# Binding the loops and helix of a Zavarzinia phenylacetic acid degradation protein

This site asks a binder to combine several kinds of chemistry. A proline- and alanine-rich N-terminal loop offers small nonpolar surfaces and exposed backbone, a strand runs into a charged turn, and a neighbouring helix carries a tryptophan. The target is a phenylacetic acid degradation protein from Zavarzinia, possibly one domain of it, and the design is a 90-residue minibinder.

Target sequence: MAVPQPAAAFPGFLGLIGPVRTEKPDGSHWVFSFTVGDQHLNPGGVCHGGMLMSFADHVLGTVVWEAIGYKPCSTITLNCDFATAAKPGDQVEGEATITRITKSLVFVRGQLTVRGHVVLQANGIWKVLGA

Starting binder: MSALDRAYDAARDIVERMYSRYPGVRFDFEGEATERRNADGEPFYEVFVKVTRRGASDDDADYFEFYLMPDGSLIQAFLYSKEAYDRARR

A model of the two together, with the target as the first chain:
């Protein structure tokens, strides 16, 4: 089932790499996904690792941003392990879980899946700006 | 110009640019920008906008939420289903 997509390009970097779904359909839990299109492919015909990393940064960063009360934050570290390829037409889904919040740093982990199978596993550290 | 006005104008500019190639588009800005405060008490602005292309139903409209800084710079943008949009607007 296709997720809601704007008729026009989404603003900023998310539009460049998109279309990307980012919403809370139940008001409580994030849903993050994108469908692998031709614009996402590497020369080998699978989703580019850089696209998967960019999507992971968005997923983890959005969860962090909300968890710290909408304060400005930025990526310090994003470590990604590429478990399997994503292919044209695959719907890539993302999720993230905060593991620790300190005064100035947020530790987070997440994963990207296709039909329940892990494509990428991530962990990262975000800086709370101005802290 | 107030920070509320800058936020509203920024959101309007974004959607107008996004839909510049679509004739007959209607933008419904669900009120003016709303001031919110982050956990440190710093202000930011929330703008909801429904974009209806000519001939599209409410189920086919694009439902956005934008968060903007007082200077009008974009913090974040979200696309919602109609149900999620109605819920997020309170």
């Amino acid at each position: 089932m296709a997720v809601p997509q704007p008729a026009a390009a989404f603003p900023g970097f998310l539009g460049l790499i998109g279309p990307v779904r980012t919403e809370k359909p139940d008001g409580s839990h994030w849903v993050f996904s994108f469908t692998v299109g031709d614009q996402h492919l590497n020369p080998g015909g699978v989703c580019h690792g850089g696209m998967l990393m960019s999507f992971a940064d968005h997923v983890l960063g959005t969860v962090v941003w909300e968890a710290i009360g909408y304060k400005p934050c930025s990526t310090i570290t994003l470590n990604c392990d590429f478990a399997t390829a994503a292919k044209p037409g695959d719907q890539v889904e993302g999720e993230a879980t905060i593991t620790r919040i300190t005064k100035s740093l947020v530790f987070v982990r997440g994963q990207l899946t296709v039909r329940g199978h892990v494509v990428l596993q991530a962990n990262g550290i975000w800086k709370v700006l101005g802290a | 110009m107030s920070a509320l006005d800058r936020a509203y104008d920024a959101a309007r500019d974004i959607v107008e640019r996004m839909y510049s190639r679509y004739p007959g588009v209607r933008f419904d800005f669900e009120g003016e920008a709303t001031e919110r405060r982050n956990a440190d008490g710093e202000p930011f602005y929330e703008v909801f906008v429904k974009v209806t292309r000519r001939g599209a139903s409410d189920d086919d409209a694009d439902y956005f939420e934008f968060y903007l800084m007082p200077d009008g710079s974009l913090i974040q943008a979200f696309l919602y289903s109609k149900e999620a949009y109605d819920r997020a607007r309170r």

All structures and outcomes here are computed predictions, untested by experiment. Each mutant is built on the working design, the best so far, and compared with it. Target residues are marked as such, and all others are the binder's.

## Strand 4, helix 1 and the flanking contacts

Here Q76→A, F78→E and Y80→R sharply lower predicted binding. In the starting design, Q76 rests on target W65, F78 lies against target T22, W30 and W65, and Y80 meets target E23. The mutant has no reliable placement, so its contacts are unknown. A charge beside two tryptophans is one plausible cost.

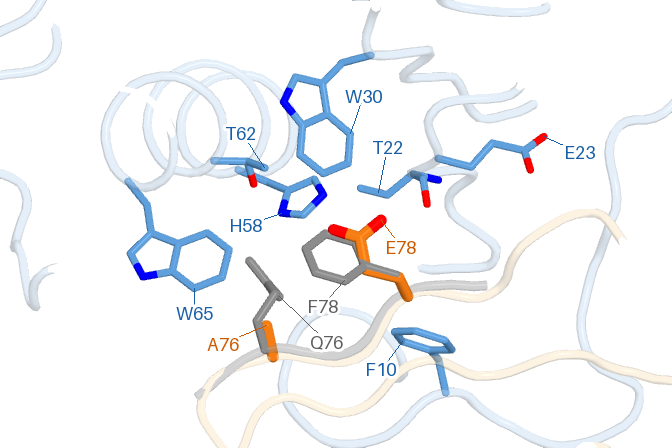
F78→E and Q76→A, laid onto the earlier design's pose near target T22, W30 and W65, with old side chains gray, new ones orange and target residues blue. These views use one predicted model apiece and draw its polar contacts as dashes; the text follows the consensus of the predictions, so the two can differ.

With M18→V, R36→T and F64→Y, the predicted hold on the target is looser. M18 originally covers target F10 and P11, R36 grazes target Y70, and F64 touches target P6 and F10. The new complex is too uncertain to read, though valine may lack methionine's reach.

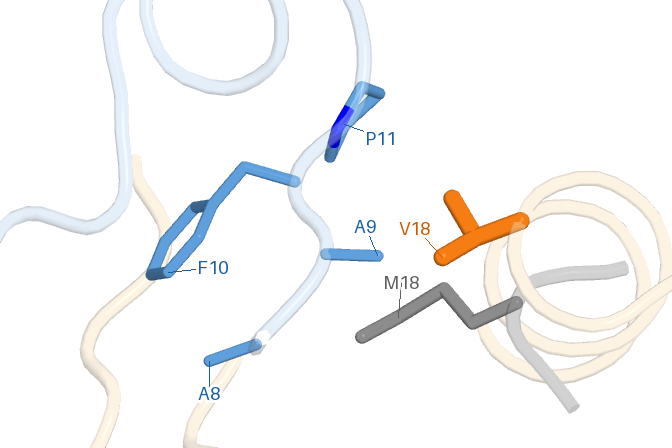
M18→V beside target A8, A9, F10 and P11.

The mutant carrying R36→Q and A84→D is seemingly a weaker binder in the model. No dependable arrangement emerges. A84 had rested on target P25, and an aspartate there could be repelled by nearby target E23.

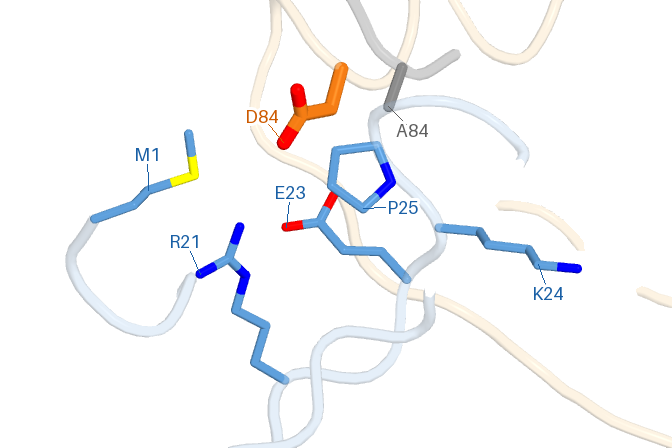
A84→D near target E23, K24 and P25.

If M18→I and A39→K are introduced, binding is expected to weaken greatly, and the binder's position becomes uncertain. A39 had formed a backbone hydrogen bond with target G69 while touching target K71. Lysine would put like charges together, and isoleucine may fit target F10 and P11 less well than methionine.

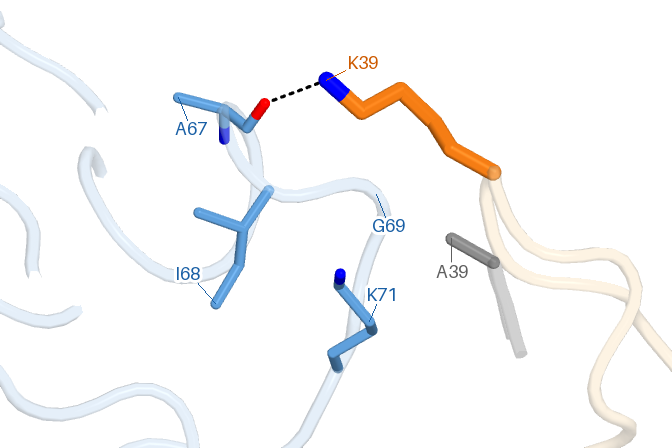
A39→K beside target I68, G69 and K71.

Here A77→L, S81→M and A84→E cut predicted binding steeply, leaving no trustworthy model of the complex. A77 had touched target F10, where leucine may be too bulky. S81 had bonded to target E23 through its backbone, and position 84 again brings an acid near that glutamate.

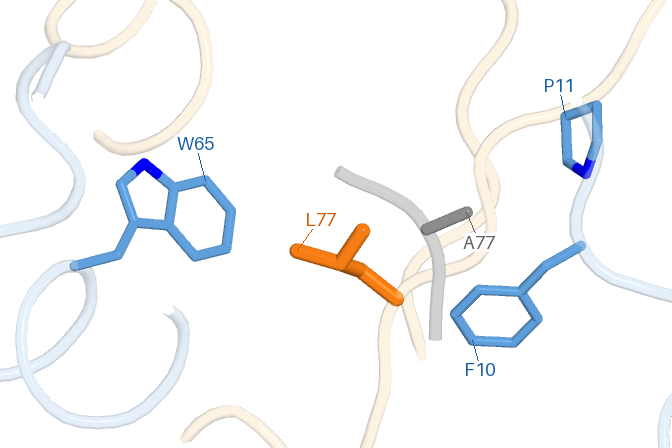
A77→L near target F10, P11 and W65.

With A39→R, R53→I and A84→L, the modelled hold is much looser. The original residues meet target K71, A7 and P25 respectively, but their replacements cannot be located with confidence. As with lysine, a positive charge at 39 may sit poorly beside target K71.

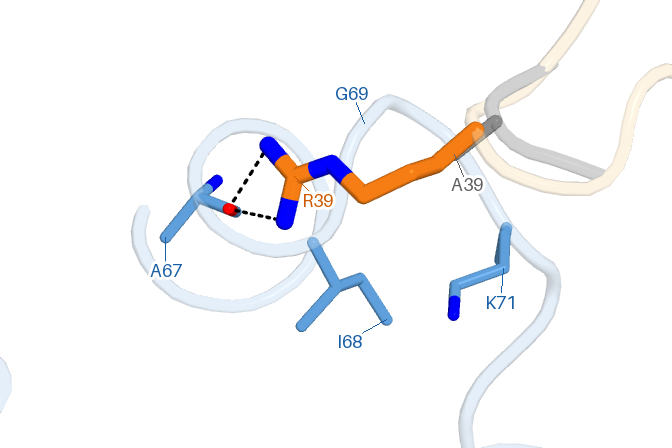
A39→R beside target I68, G69 and K71.

The I14→L and D40→S mutant appears far weaker in the prediction and finds no settled position. I14 had touched target P11, and D40 target K71. Removing an acid beside that lysine could matter, as could reshaping the proline contact.

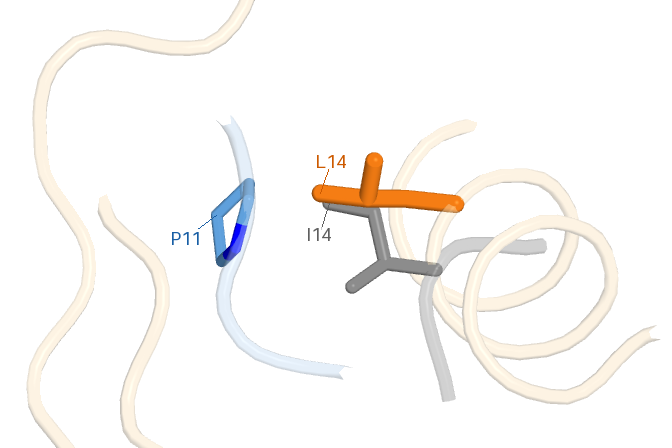
I14→L next to target P11.

## Helix 2, strand 4 and the target's charged turn

If Y19→W and R87→H are introduced, binding is predicted to weaken. Y19 had leaned on target A8, while R87 hydrogen-bonded to the backbone of target P25 and touched target D26. Without a credible bound structure, the loss cannot be traced to either site.

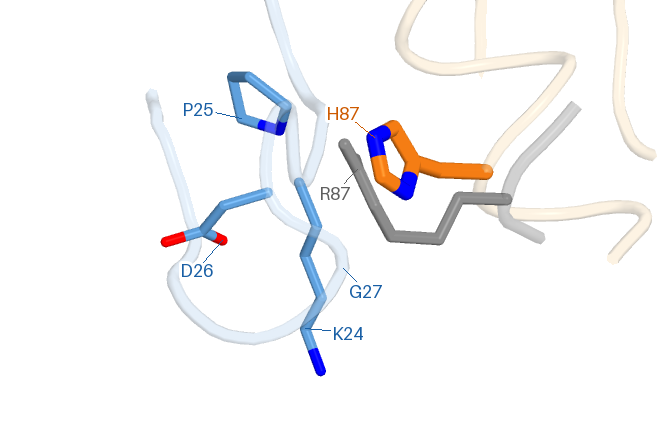
R87→H beside target K24, P25, D26 and G27.

Here Y80→Q and A84→T raise predicted binding. Q80 only brushes target E23, where tyrosine made fuller contact. T84 exchanges alanine's contact with target P25 for a hydrogen bond and close contact with target E23. S81 adds a further bond to that glutamate, and Y67 reaches target Y70. A small hydroxyl side chain plausibly suits the carboxylate better than the acids or leucine tried at 84, although T84 is not tested alone. This mutant becomes the working design.

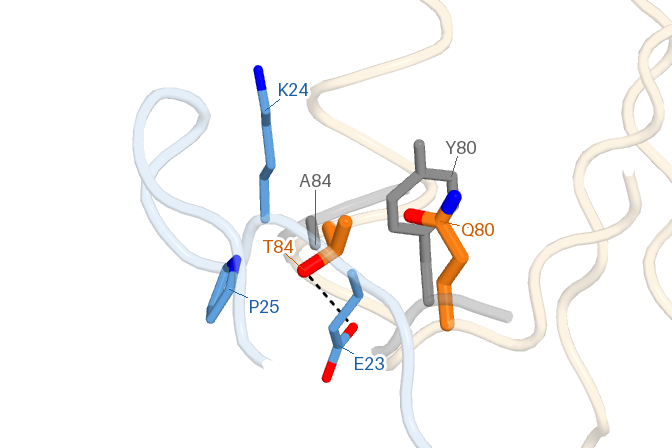
A84→T and Y80→Q near target E23, K24 and P25.

With E42→Q, F64→L and S81→K, the computed hold is looser. Position 42 makes no lasting target contact either way. L64 leaves target P6 and scarcely reaches target F10, and Y67 loses target Y70. K81 touches target P4 and keeps the backbone bond to target E23, but loses serine's additional bond, so an opposite charge seems no substitute for the hydroxyl.

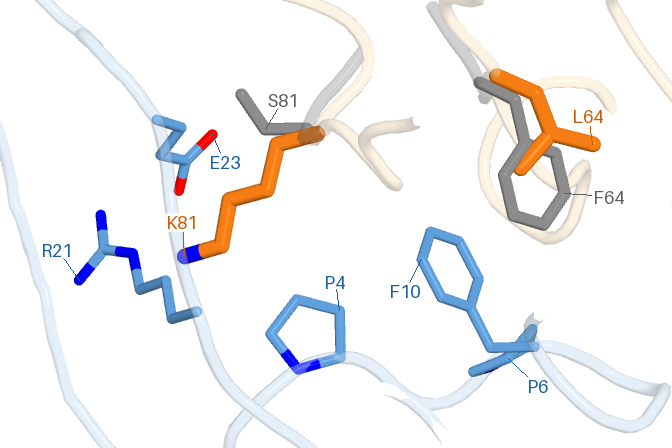
S81→K and F64→L with target P4, P6, F10 and E23.

The F78→W and L79→F mutant is seemingly no different as a binder in the model. W78 adds target T62 to the contacts with target T22, W30 and W65. F79 keeps target P4, Q5 and P6 but loses target F10, and Y67 parts from target Y70. Gains and losses may cancel, and the working design stays as it is.

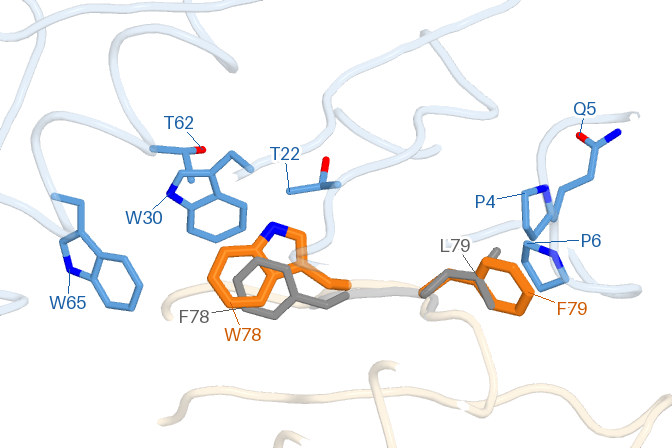
F78→W and L79→F among target P4, Q5, P6, T22, W30, T62 and W65.

If T52→R, F64→Y and F78→H are introduced, binding is expected to improve. Neither residue at 52 stays in touch with the target. Y64 keeps target F10 but releases target P6, and H78 keeps target T22 and W30 but releases target W65. Y19 and Y22 also let go of target A8 and A7. In return, L79 forms a backbone hydrogen bond with target T22, and Q80 settles against target E23.

The smaller ring at 78 may let the strands pair more closely. F64→Y also appeared in a weaker mutant, so it is no guarantee of improvement. All three substitutions are carried forward.

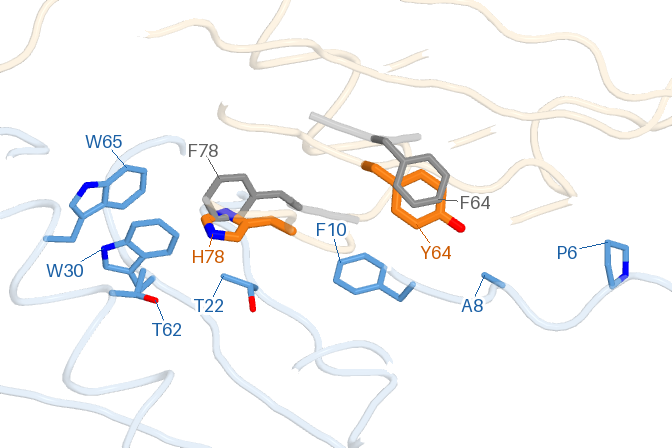
F78→H and F64→Y with target F10, T22, W30 and W65.

Here R36→S and R87→L raise predicted binding greatly. S36 gives up arginine's contact with target Y70. L87 loses the hydrogen bond to target P25 but still lies against target D26. Elsewhere, I14 leaves target P11, M18 gains contact with target A8 and a backbone bond with target A9, and Y19 returns to target A8.

The local contacts do not explain the gain. Removing two long, charged side chains may let helix 1 seat better, though threonine and glutamine at 36 and histidine at 87 all appeared in weaker mutants. Both substitutions enter the working design.

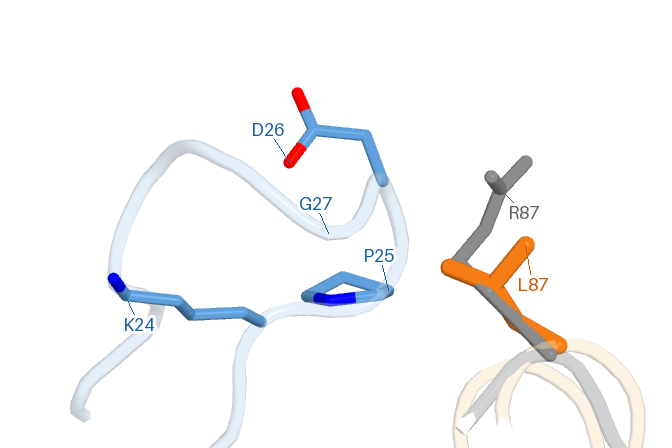
R87→L beside target K24, P25, D26 and G27.

## The target's N-terminal loop and the edges of the site

With M18→L and R54→A, the predicted hold is far looser. M18 spans target A8 through P11, whereas L18 touches only target A9 and F10 and loses the backbone bond. A54 drops a faint contact with target V3. Y19 loses target A8 and L79 loses target P19 and V20, while I14 regains target P11 and Q76 bonds to target T62. Together with the valine and isoleucine mutants, this suggests that the loop prefers an unbranched, flexible side chain at 18.

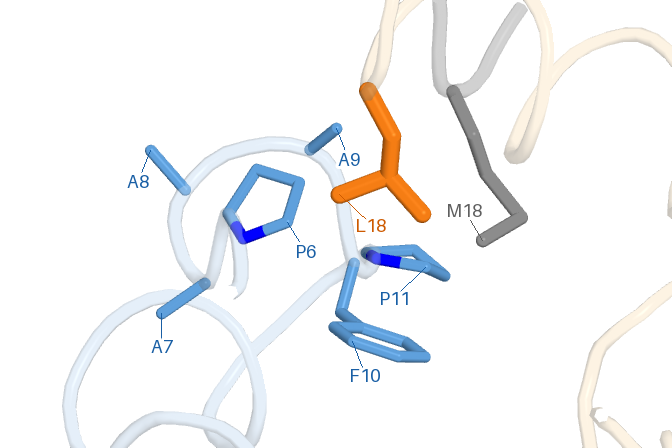
M18→L along target A8, A9, F10 and P11.

The R53→I and Q76→Y mutant is modelled as a much weaker binder. I53 still touches target V3 and P6 and keeps the backbone bond to target Q5, but lacks arginine's bond to the backbone of target P4. Y76 retains target W65, adds target H58 and bonds to target T62. Meanwhile F27 loses target P6, and L79 loses target P19 and V20. The larger ring may gain its contacts at the expense of the fit elsewhere.

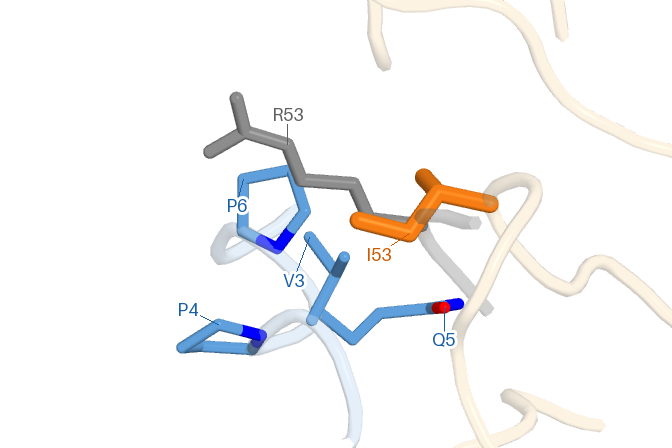
R53→I beside target V3, P4, Q5 and P6.

If Q80→Y and L87→R are introduced, restoring two starting residues, binding is predicted to fall sharply. Y80 touches target E23 but lacks glutamine's bond to the backbone of target T22. R87 recovers its bond to target P25 and leaves target D26. L79 loses both its backbone bond to target T22 and its contacts with target P19 and V20. A new salt bridge from D40 to target K71 and I14's return to target P11 apparently cannot offset the disrupted strand pairing.

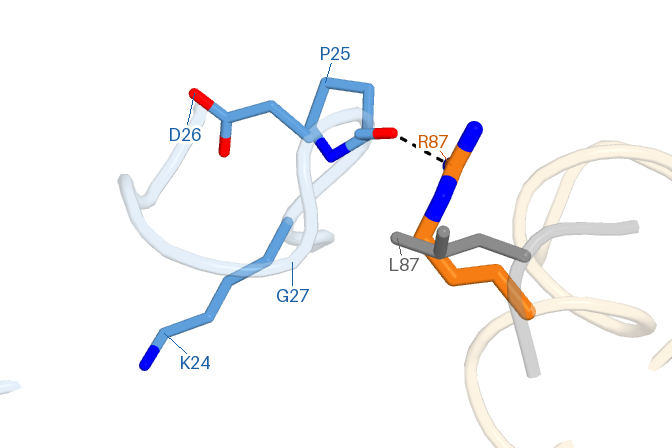
L87→R beside target K24, P25, D26 and G27.

Here G55→L, D62→T and L74→M lower computed binding by a wide margin. L55 loses glycine's light touch on target A2 and V3, and T62 loses aspartate's contact and hydrogen bond with target Q5. M74 still meets target P11, as I14 now does. Y19 moves from target A8 to target P6 and A9, while M18 loses target A8 and its bond to target A9. Releasing target Q5 may unsettle the loop further along.

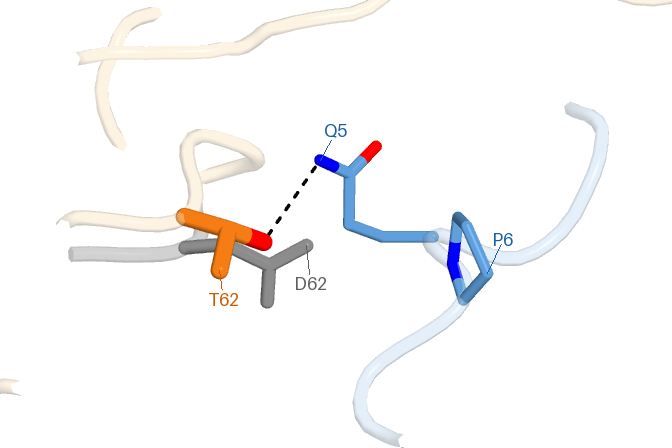
D62→T near target Q5 and P6.

With Y22→R, A39→S and L87→R, the expected hold is much looser. The binder shifts on the target, and R22 loses tyrosine's contact with target P6 and its bond to the backbone of target A7. S39 keeps the bond to target G69 and adds one to the backbone of target I68, but leaves target K71. R87 bonds to target P25 and touches target D26. I14 regains target P11, while M18 and Y19 lose target A8 and M18 loses its backbone bond. The new hydrogen bonds seem a poor exchange for that grip on the loop.

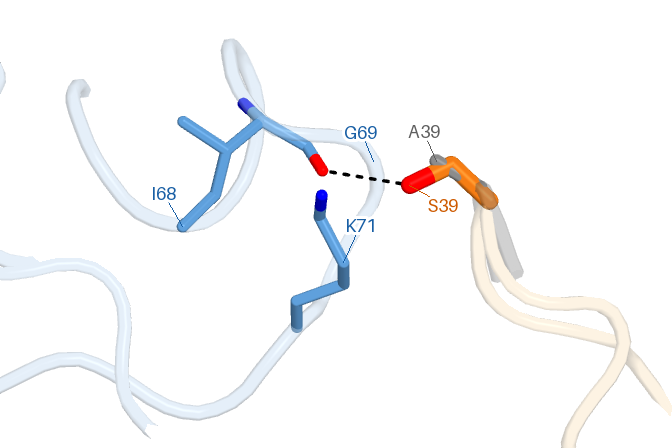
A39→S beside target I68, G69 and K71.

The D60→S and L74→V mutant is seemingly a far weaker binder in the prediction. Position 60 merely trades a glancing contact with target Q5 for one with target V3. Valine, probably too short, loses leucine's contact with target P11. M18 loses target A8, P11 and its bond to target A9, although Y22 gains target P4 and Q76 bonds to target T62.

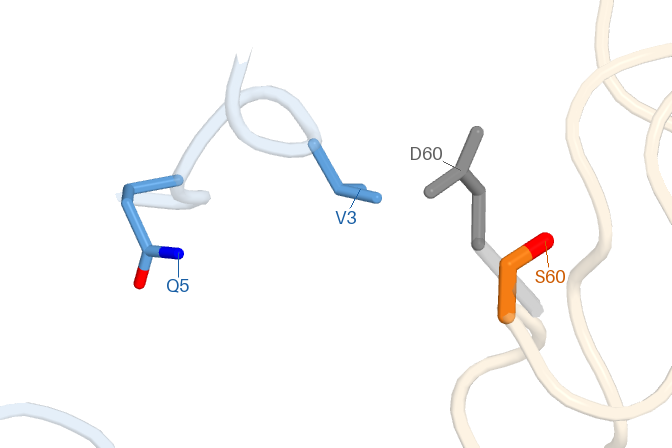
D60→S near target V3 and Q5.

## The resulting interface

The best design carries R36→S, T52→R, F64→Y, F78→H, Y80→Q, A84→T and R87→L. It is predicted to bind far better than the starting design, and its interface is confidently modelled.

Final binder: MSALDRAYDAARDIVERMYSRYPGVRFDFEGEATESRNADGEPFYEVFVKVRRRGASDDDADYYEFYLMPDGSLIQAHLQSKETYDLARR

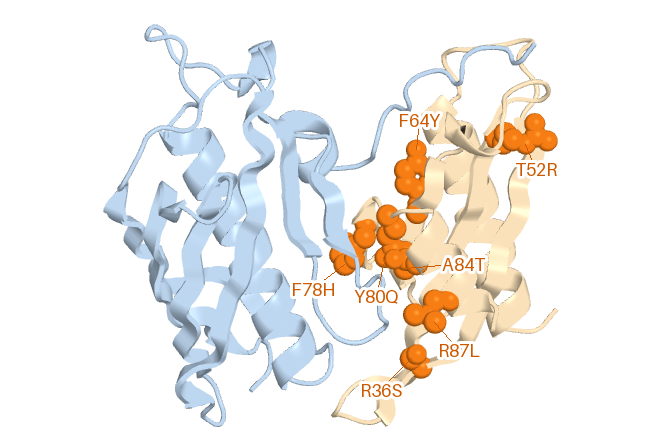
The whole final complex, with the target pale blue, the binder pale orange and side chains that differ from the start as orange spheres.

Because every mutant combines substitutions, preferences at single positions remain inferences. Along the target's N-terminal loop, the predictions favor flexible methionine at 18, aromatic rings at 19, 22 and 64, and a side chain at 74 long enough to reach target P11. R53 and D62 supply hydrogen bonds to target P4 and Q5.

At the target's strand and turn, they favor a compact ring at 78, with L79 and Q80 bonding to the backbone of target T22. Small hydroxyl side chains at 81 and 84 suit target E23, and leucine at 87 fares better than arginine alongside serine at 36. Y67, I75 and Q76 cover target W65, while a small A39 and acidic D40 lie beside target K71.

The predictions disfavor branched residues at 18, positive charge at 39, and acids at 78 or 84. Above all, they argue against gaining peripheral contacts at the cost of the backbone pairing between M18 and target A9 or between L79 and target T22.